# Recognition of a TfoX domain by a helical minibinder

The target, a TfoX N-terminal domain-containing protein from Candidatus Rokubacteria bacterium: MPAGAGVKWPPAPAALVRRFALATGRLRGVEARKMFGYPAVFVNGNMIAGLVRDRMAIRLAAGDRERFLVLPGATPFIAMKGRVMKQWAVVPPAMLKSPAQLGRWLTRALAHGRSLAPKPVRRSRAK

The starting minibinder, 64 residues long: MSEEFEFSDLDESDFEGFDESEIDEILDIASMYGYAGGLPGSKEEDKELYKEIIQEYKEMMEEQ

The site combined hydrophobic target residues, including W9, M35, F36, V52, F77 and W88, with basic ones such as R53, R59, R83 and K119. The binder presented E25, D28, M32, Y33 and A36 from its first helix, and L49, I53 and M60 from its second. Its N-terminal loop met the target loop around K81. All structures and binding effects described here were computed, and confirming them would take experiments.

Each mutant was made from, and compared with, the best design so far, called the baseline.

## The first helix and its flanks

The first mutant was M32I+A36L. Binder M32 had rested against target V52, F77 and W88, while binder A36 touched target Y38 and made a backbone hydrogen bond to R53. Predicted binding was essentially unchanged, and the starting design remained the baseline. The isoleucine lost target V52, whereas the leucine gained both V52 and W9, so gains and losses may have cancelled.

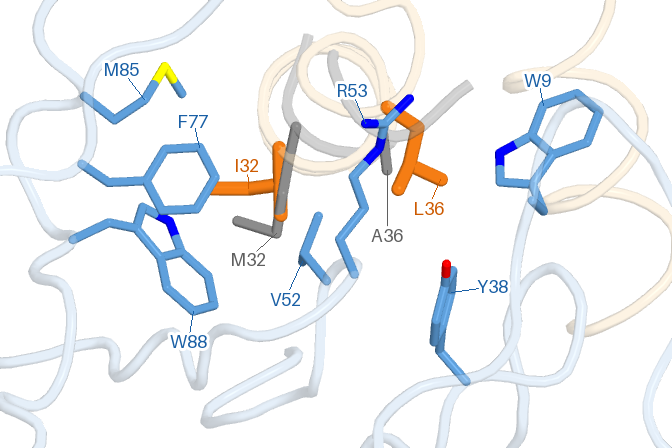
A36L and M32I near target W9, V52, F77 and W88, with old side chains gray, new ones orange and target residues blue. Only one of the repeated predictions is pictured each time, with dashes for its possible hydrogen bonds; a bond that most other predictions lack is treated as absent in the text.

Y33I+G37A replaced a tyrosine that lay among target M35, F36, Y38, M47 and V52, and a glycine that grazed target K8 and W9. The pair was predicted to diminish binding severely. The mutant could not be placed reliably on the target, so either the missing ring or crowding by the added methyl group could have been responsible.

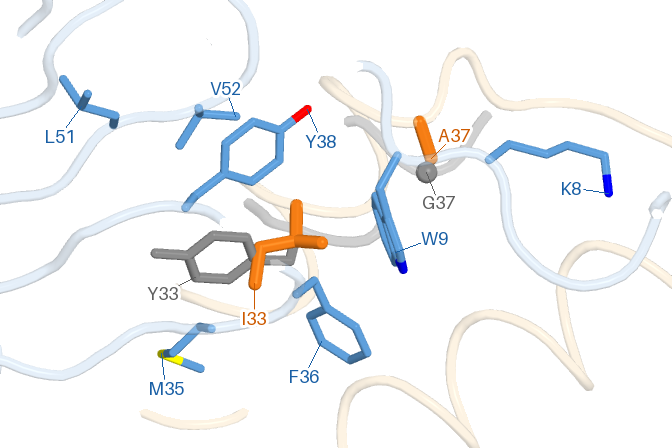
Y33I and G37A with target K8, W9, M35, F36 and Y38.

F5I+Y33I combined the same tyrosine edit with one in the binder's loop, where F5 had made a backbone hydrogen bond to target K81. Predicted binding was far weaker, with no dependable arrangement of the complex. Suspicion fell on the shared edit, since a short, branched isoleucine cannot span the surface covered by an aromatic ring.

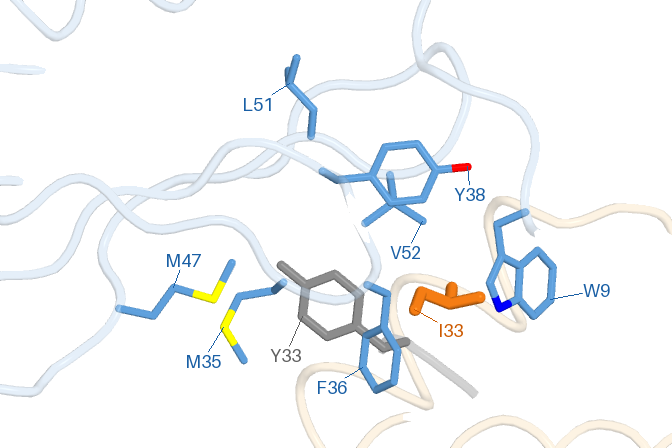
Y33I among target W9, M35, F36, M47 and V52.

In D28L+Q64N, the original aspartate had touched target M85, and the terminal glutamine had only brushed target R33. This mutant was expected to be a much weaker binder, and its position was uncertain. Because the glutamine contributed so little contact, losing the aspartate near a basic target loop seemed the likelier cause.

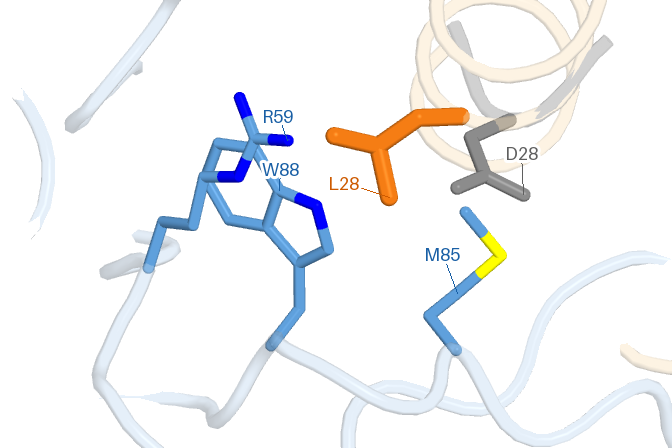
D28L, laid onto the earlier design's pose, beside target R59, M85 and W88.

M32H+G38K altered the methionine facing target V52, F77 and W88, along with a loop glycine at the edge of target R53. The modelled interface deteriorated sharply, leaving no trustworthy contacts. A polar histidine may have suited the hydrophobic patch poorly, and the lysine may have been repelled by the arginine.

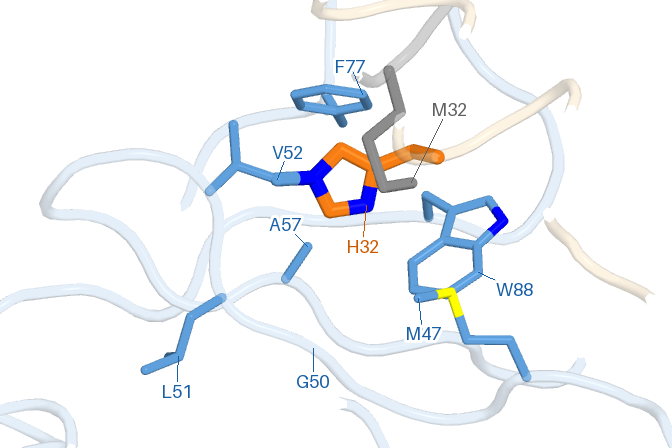
M32H with target V52, A57, F77 and W88.

Y33F+G38A removed the hydroxyl from the tyrosine lying against target M35 and F36, and added a methyl group to the glycine near target R53. Predicted binding held steady. The phenylalanine retained target M35, F36, Y38 and V52, while the alanine scarcely reached target M80. The ring therefore appeared to matter more than its hydroxyl.

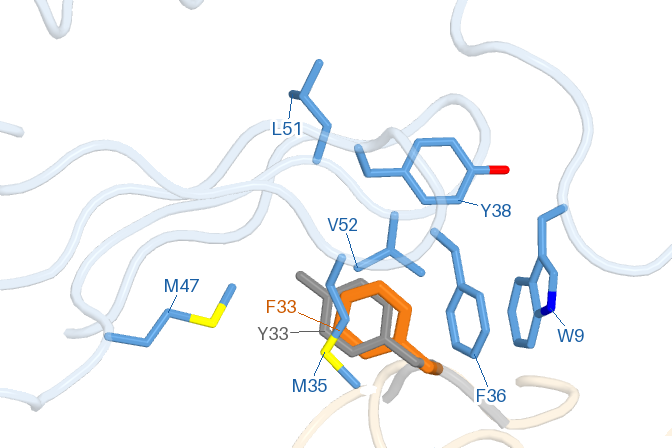
Y33F among target M35, F36, Y38 and V52.

E22R+Y33I reversed the charge of a glutamate that skimmed target K119, and put isoleucine in the tyrosine's hydrophobic site. A far weaker binder was predicted, with no well-defined complex. Charge repulsion may have contributed, but Y33I had now fared badly with three different partners, which pointed to the loss of the ring.

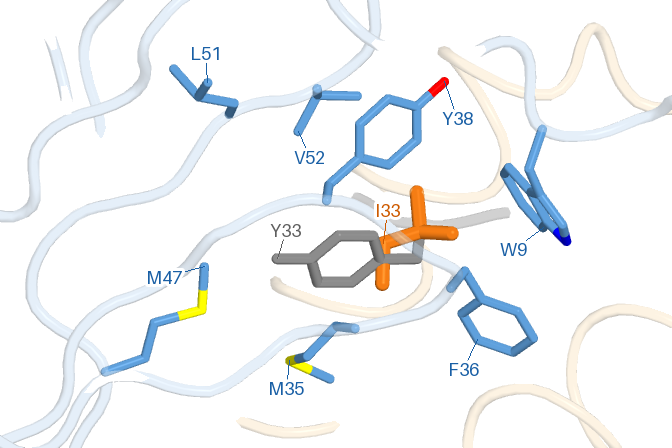
Y33I beside target M35, F36, Y38 and M47.

F5L+E22D+E25A changed the loop residue bonded to target K81, the glutamate near target K119, and a second glutamate that formed salt bridges with target R59 and K119. Predicted binding fell steeply, and the new contacts could not be established. Alanine cannot replace either salt bridge, making E25A a plausible cause, although it was not tested alone.

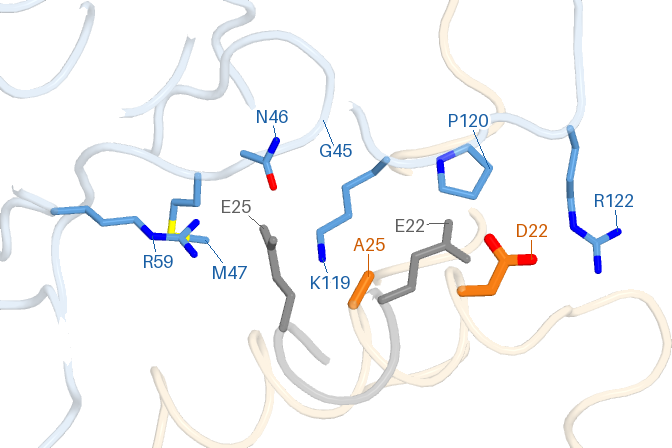
E25A and E22D near target M47, R59, K119 and R122.

## The patch around target V52, R53 and F77

Y33F+A36L+E62A edited the tyrosine touching target V52, the alanine against target Y38 and R53, and a glutamate in marginal contact with target R122, R123 and S124. Predicted binding was weaker, and no reliable placement emerged. Each of the first two edits had appeared in a neutral mutant, so their combination or E62A might have been at fault.

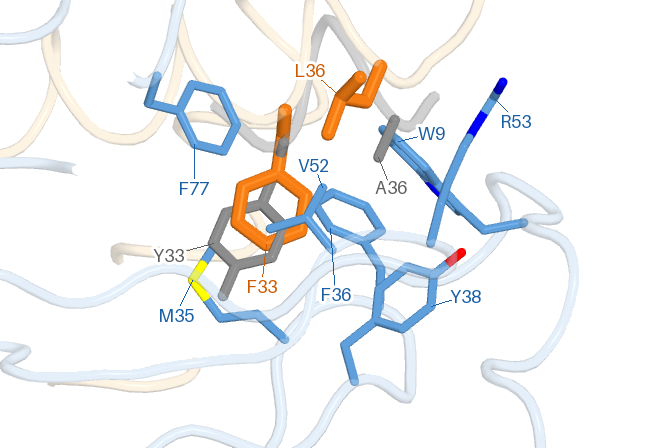
Y33F and A36L with target W9, Y38, V52, R53 and F77.

Y33F+A36F put phenylalanine in place of the same tyrosine and alanine, both of which had touched target Y38. The modelled interface neither improved nor deteriorated appreciably. Binder F36 reached target V52, R55 and F77 and kept the backbone bond to R53. However, binder L49 and E52 lost contact with target W9, perhaps offsetting the gain.

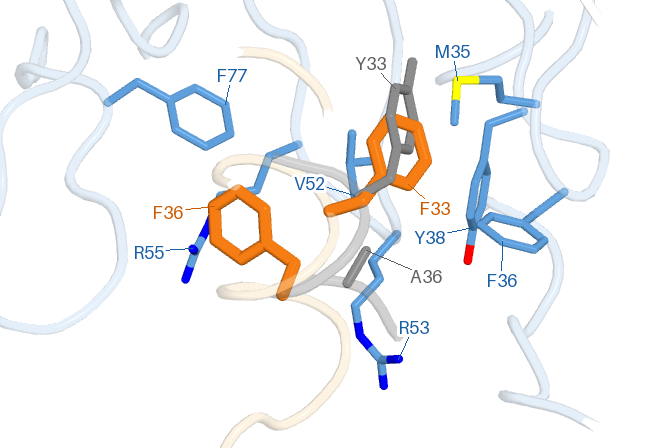
Y33F and A36F near target M35, V52, R53, R55 and F77.

A36W+M60I enlarged the alanine beside target R53 and replaced a second-helix methionine that met target R33, M35 and F42. The mutant was expected to bind about as well as the baseline. The tryptophan reached target V52, R55, M56, A57, F77 and V90, while the isoleucine lost target R33. The patch evidently had room for bulk, but this pairing drew no net benefit from it.

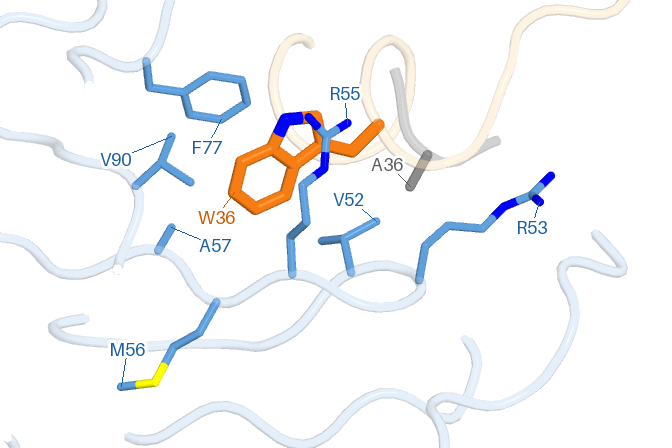
A36W among target V52, R55, A57, F77 and V90.

In Y35N+A36L, the outgoing tyrosine had only glanced off target R53 and M80, and the alanine had touched target Y38 and R53. Predicted binding was stronger, and this mutant became the baseline. The asparagine settled against target M80 and the leucine against target V52, R53 and F77. Better hydrophobic coverage probably helped, but earlier mutants with A36L had brought no gain, suggesting that the neighboring edit also mattered.

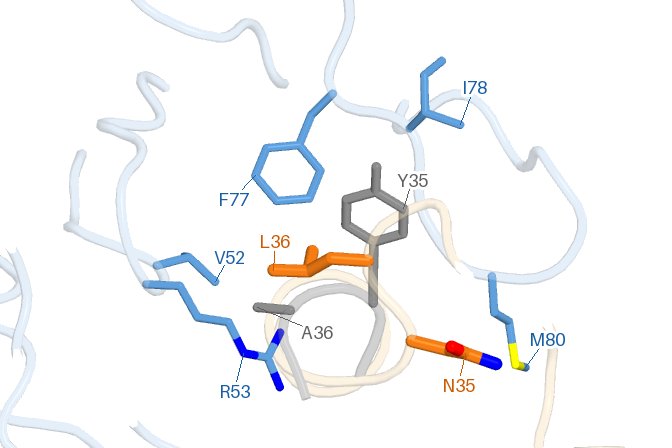
A36L and Y35N near target V52, R53, F77 and M80, with the old binder laid onto the new pose.

## The second helix against target K8, W9 and F36

S31T+E52M changed a serine touching target M85 and a glutamate that, in the new baseline, formed a salt bridge with target K8 and leaned on target F36. The modelled interface deteriorated. The threonine kept the serine's contact, but the methionine made only faint contact with target W9 and F36. A salt bridge had apparently been surrendered for little hydrophobic return.

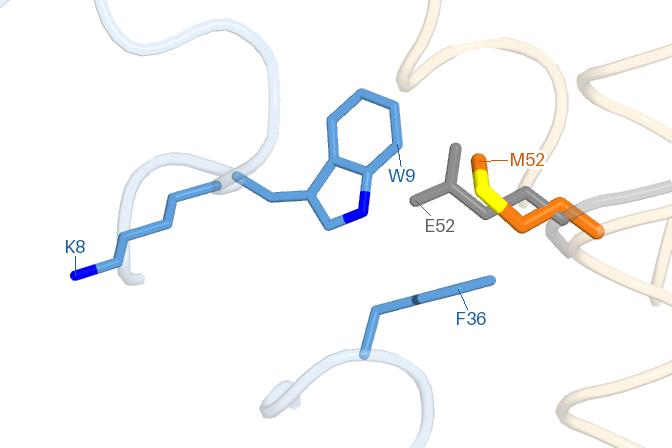
E52M beside target K8, W9 and F36.

Y33F+E52M+I53V replaced that glutamate again, together with a tyrosine and an isoleucine that both touched target W9. These edits were predicted to diminish binding greatly. The methionine reached target W9, but the phenylalanine and valine both lost it, and the bridge to target K8 disappeared. Thinner packing around the tryptophan may have compounded the loss of the charge pair.

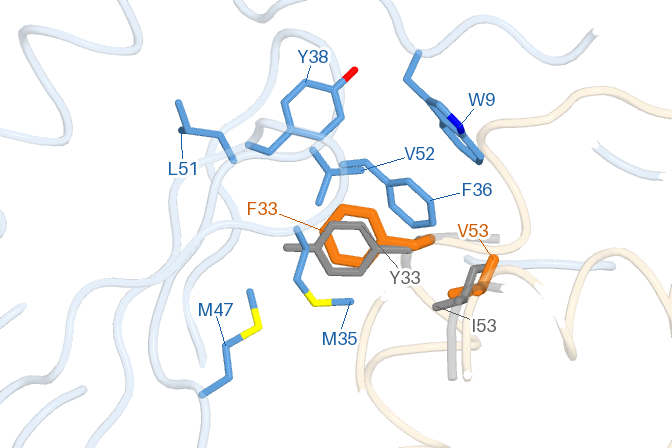
Y33F and I53V with target W9, M35, F36 and Y38.

## The surface around target M85 and W88

F5L+M32I+G34A involved a phenylalanine at target M80 and K81, a methionine against target F77, M85 and W88, and a glycine whose backbone bonded to target R53. The combination was predicted to boost binding and was carried forward as the baseline. The isoleucine kept the methionine's partners and added target A57, the leucine made a backbone bond with target K81, and the alanine had no persistent contact. Closer packing or alanine's preference for helices could have explained the gain, though no edit was isolated.

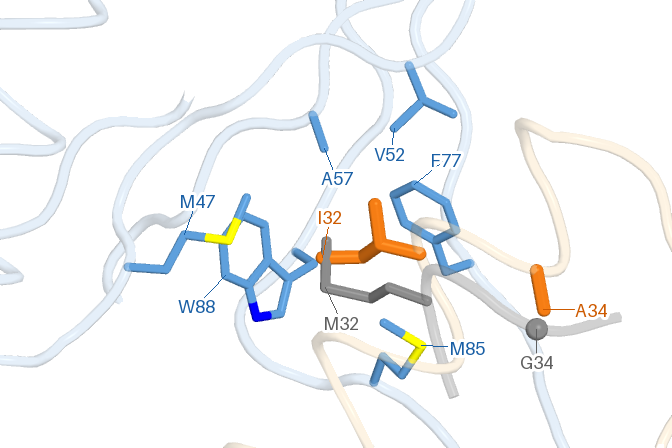
M32I and G34A near target A57, F77, M85 and W88.

D28L+S31Y changed two residues touching target M85, of which the aspartate now also met target W88 and formed a salt bridge with R83. Predicted binding was much weaker, and the binder had no convincing placement. This echoed the earlier D28L mutant and suggested a role for the negative charge, although the bulky tyrosine might also have crowded the interface.

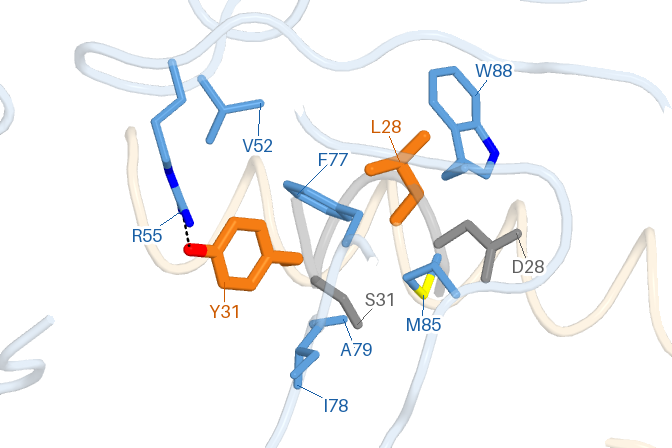
S31Y and D28L with target F77, I78, M85 and W88.

## The rim at target R59 and K119

In E22M+E25Q, binder E22 had touched target P120 and paired with R122, while binder E25 had paired with target R59 and bonded to the backbone of M47. The mutant was expected to be a stronger binder and became the baseline. The methionine lay along target K119 and P120. The glutamine hydrogen-bonded to target R59 and the backbones of G45 and M47, and also touched K119. Unlike the alanine tried earlier, an amide can both donate and accept hydrogen bonds, which may have suited this rim, although the methionine could have shared the credit.

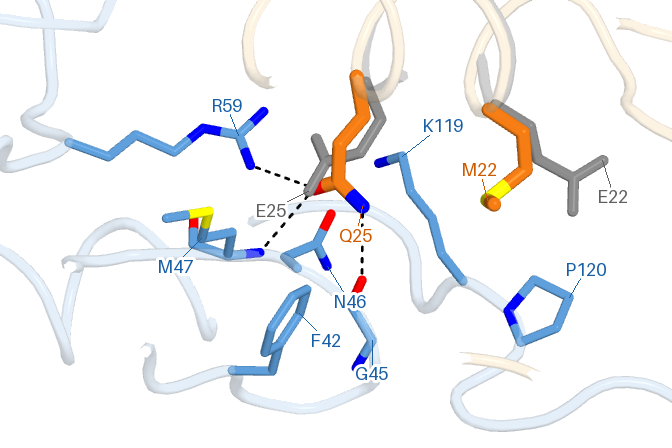
E25Q and E22M beside target G45, M47, R59, K119 and P120.

## The whole interface

The best design carried F5L+E22M+E25Q+M32I+G34A+Y35N+A36L, and its predicted binding was far stronger than that of the starting design.

Its sequence: MSEELEFSDLDESDFEGFDESMIDQILDIASIYANLGGLPGSKEEDKELYKEIIQEYKEMMEEQ

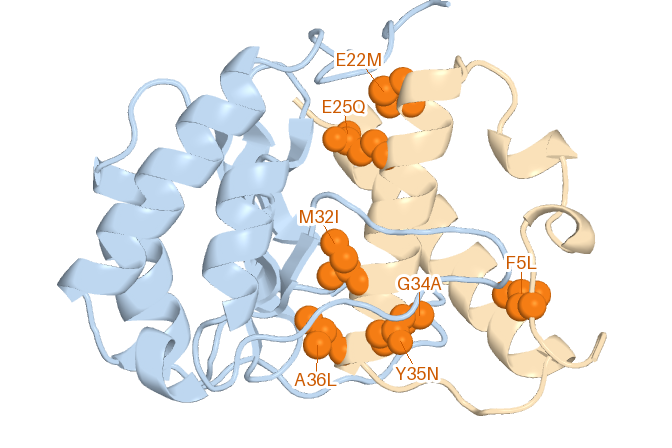
The final complex, with the target pale blue, the binder pale orange and side chains that differ from the start as orange spheres.

The predictions favored a hydrophobic center on the binder's first helix: an aromatic ring at position 33 against target M35, F36 and V52, a nonpolar side chain at 32 against target F77 and W88, and leucine at 36 against target V52 and F77. That leucine did best with asparagine at 35, and mutants with larger rings at 36 gained nothing. In the binder's second helix, I53 covered target W9 and F36, while Y57 and M60 covered target M35 and F42.

Around this center, the models favored aspartate at binder position 28 facing target R83, a hydrogen-bonding side chain such as glutamine at 25 facing target R59, and methionine at 22 along target K119 and P120. Because edits always came in groups, these preferences remained inferences. With that caution, the binder changes to avoid were isoleucine at 33, histidine at 32, leucine at 28, alanine at 25 and methionine at 52.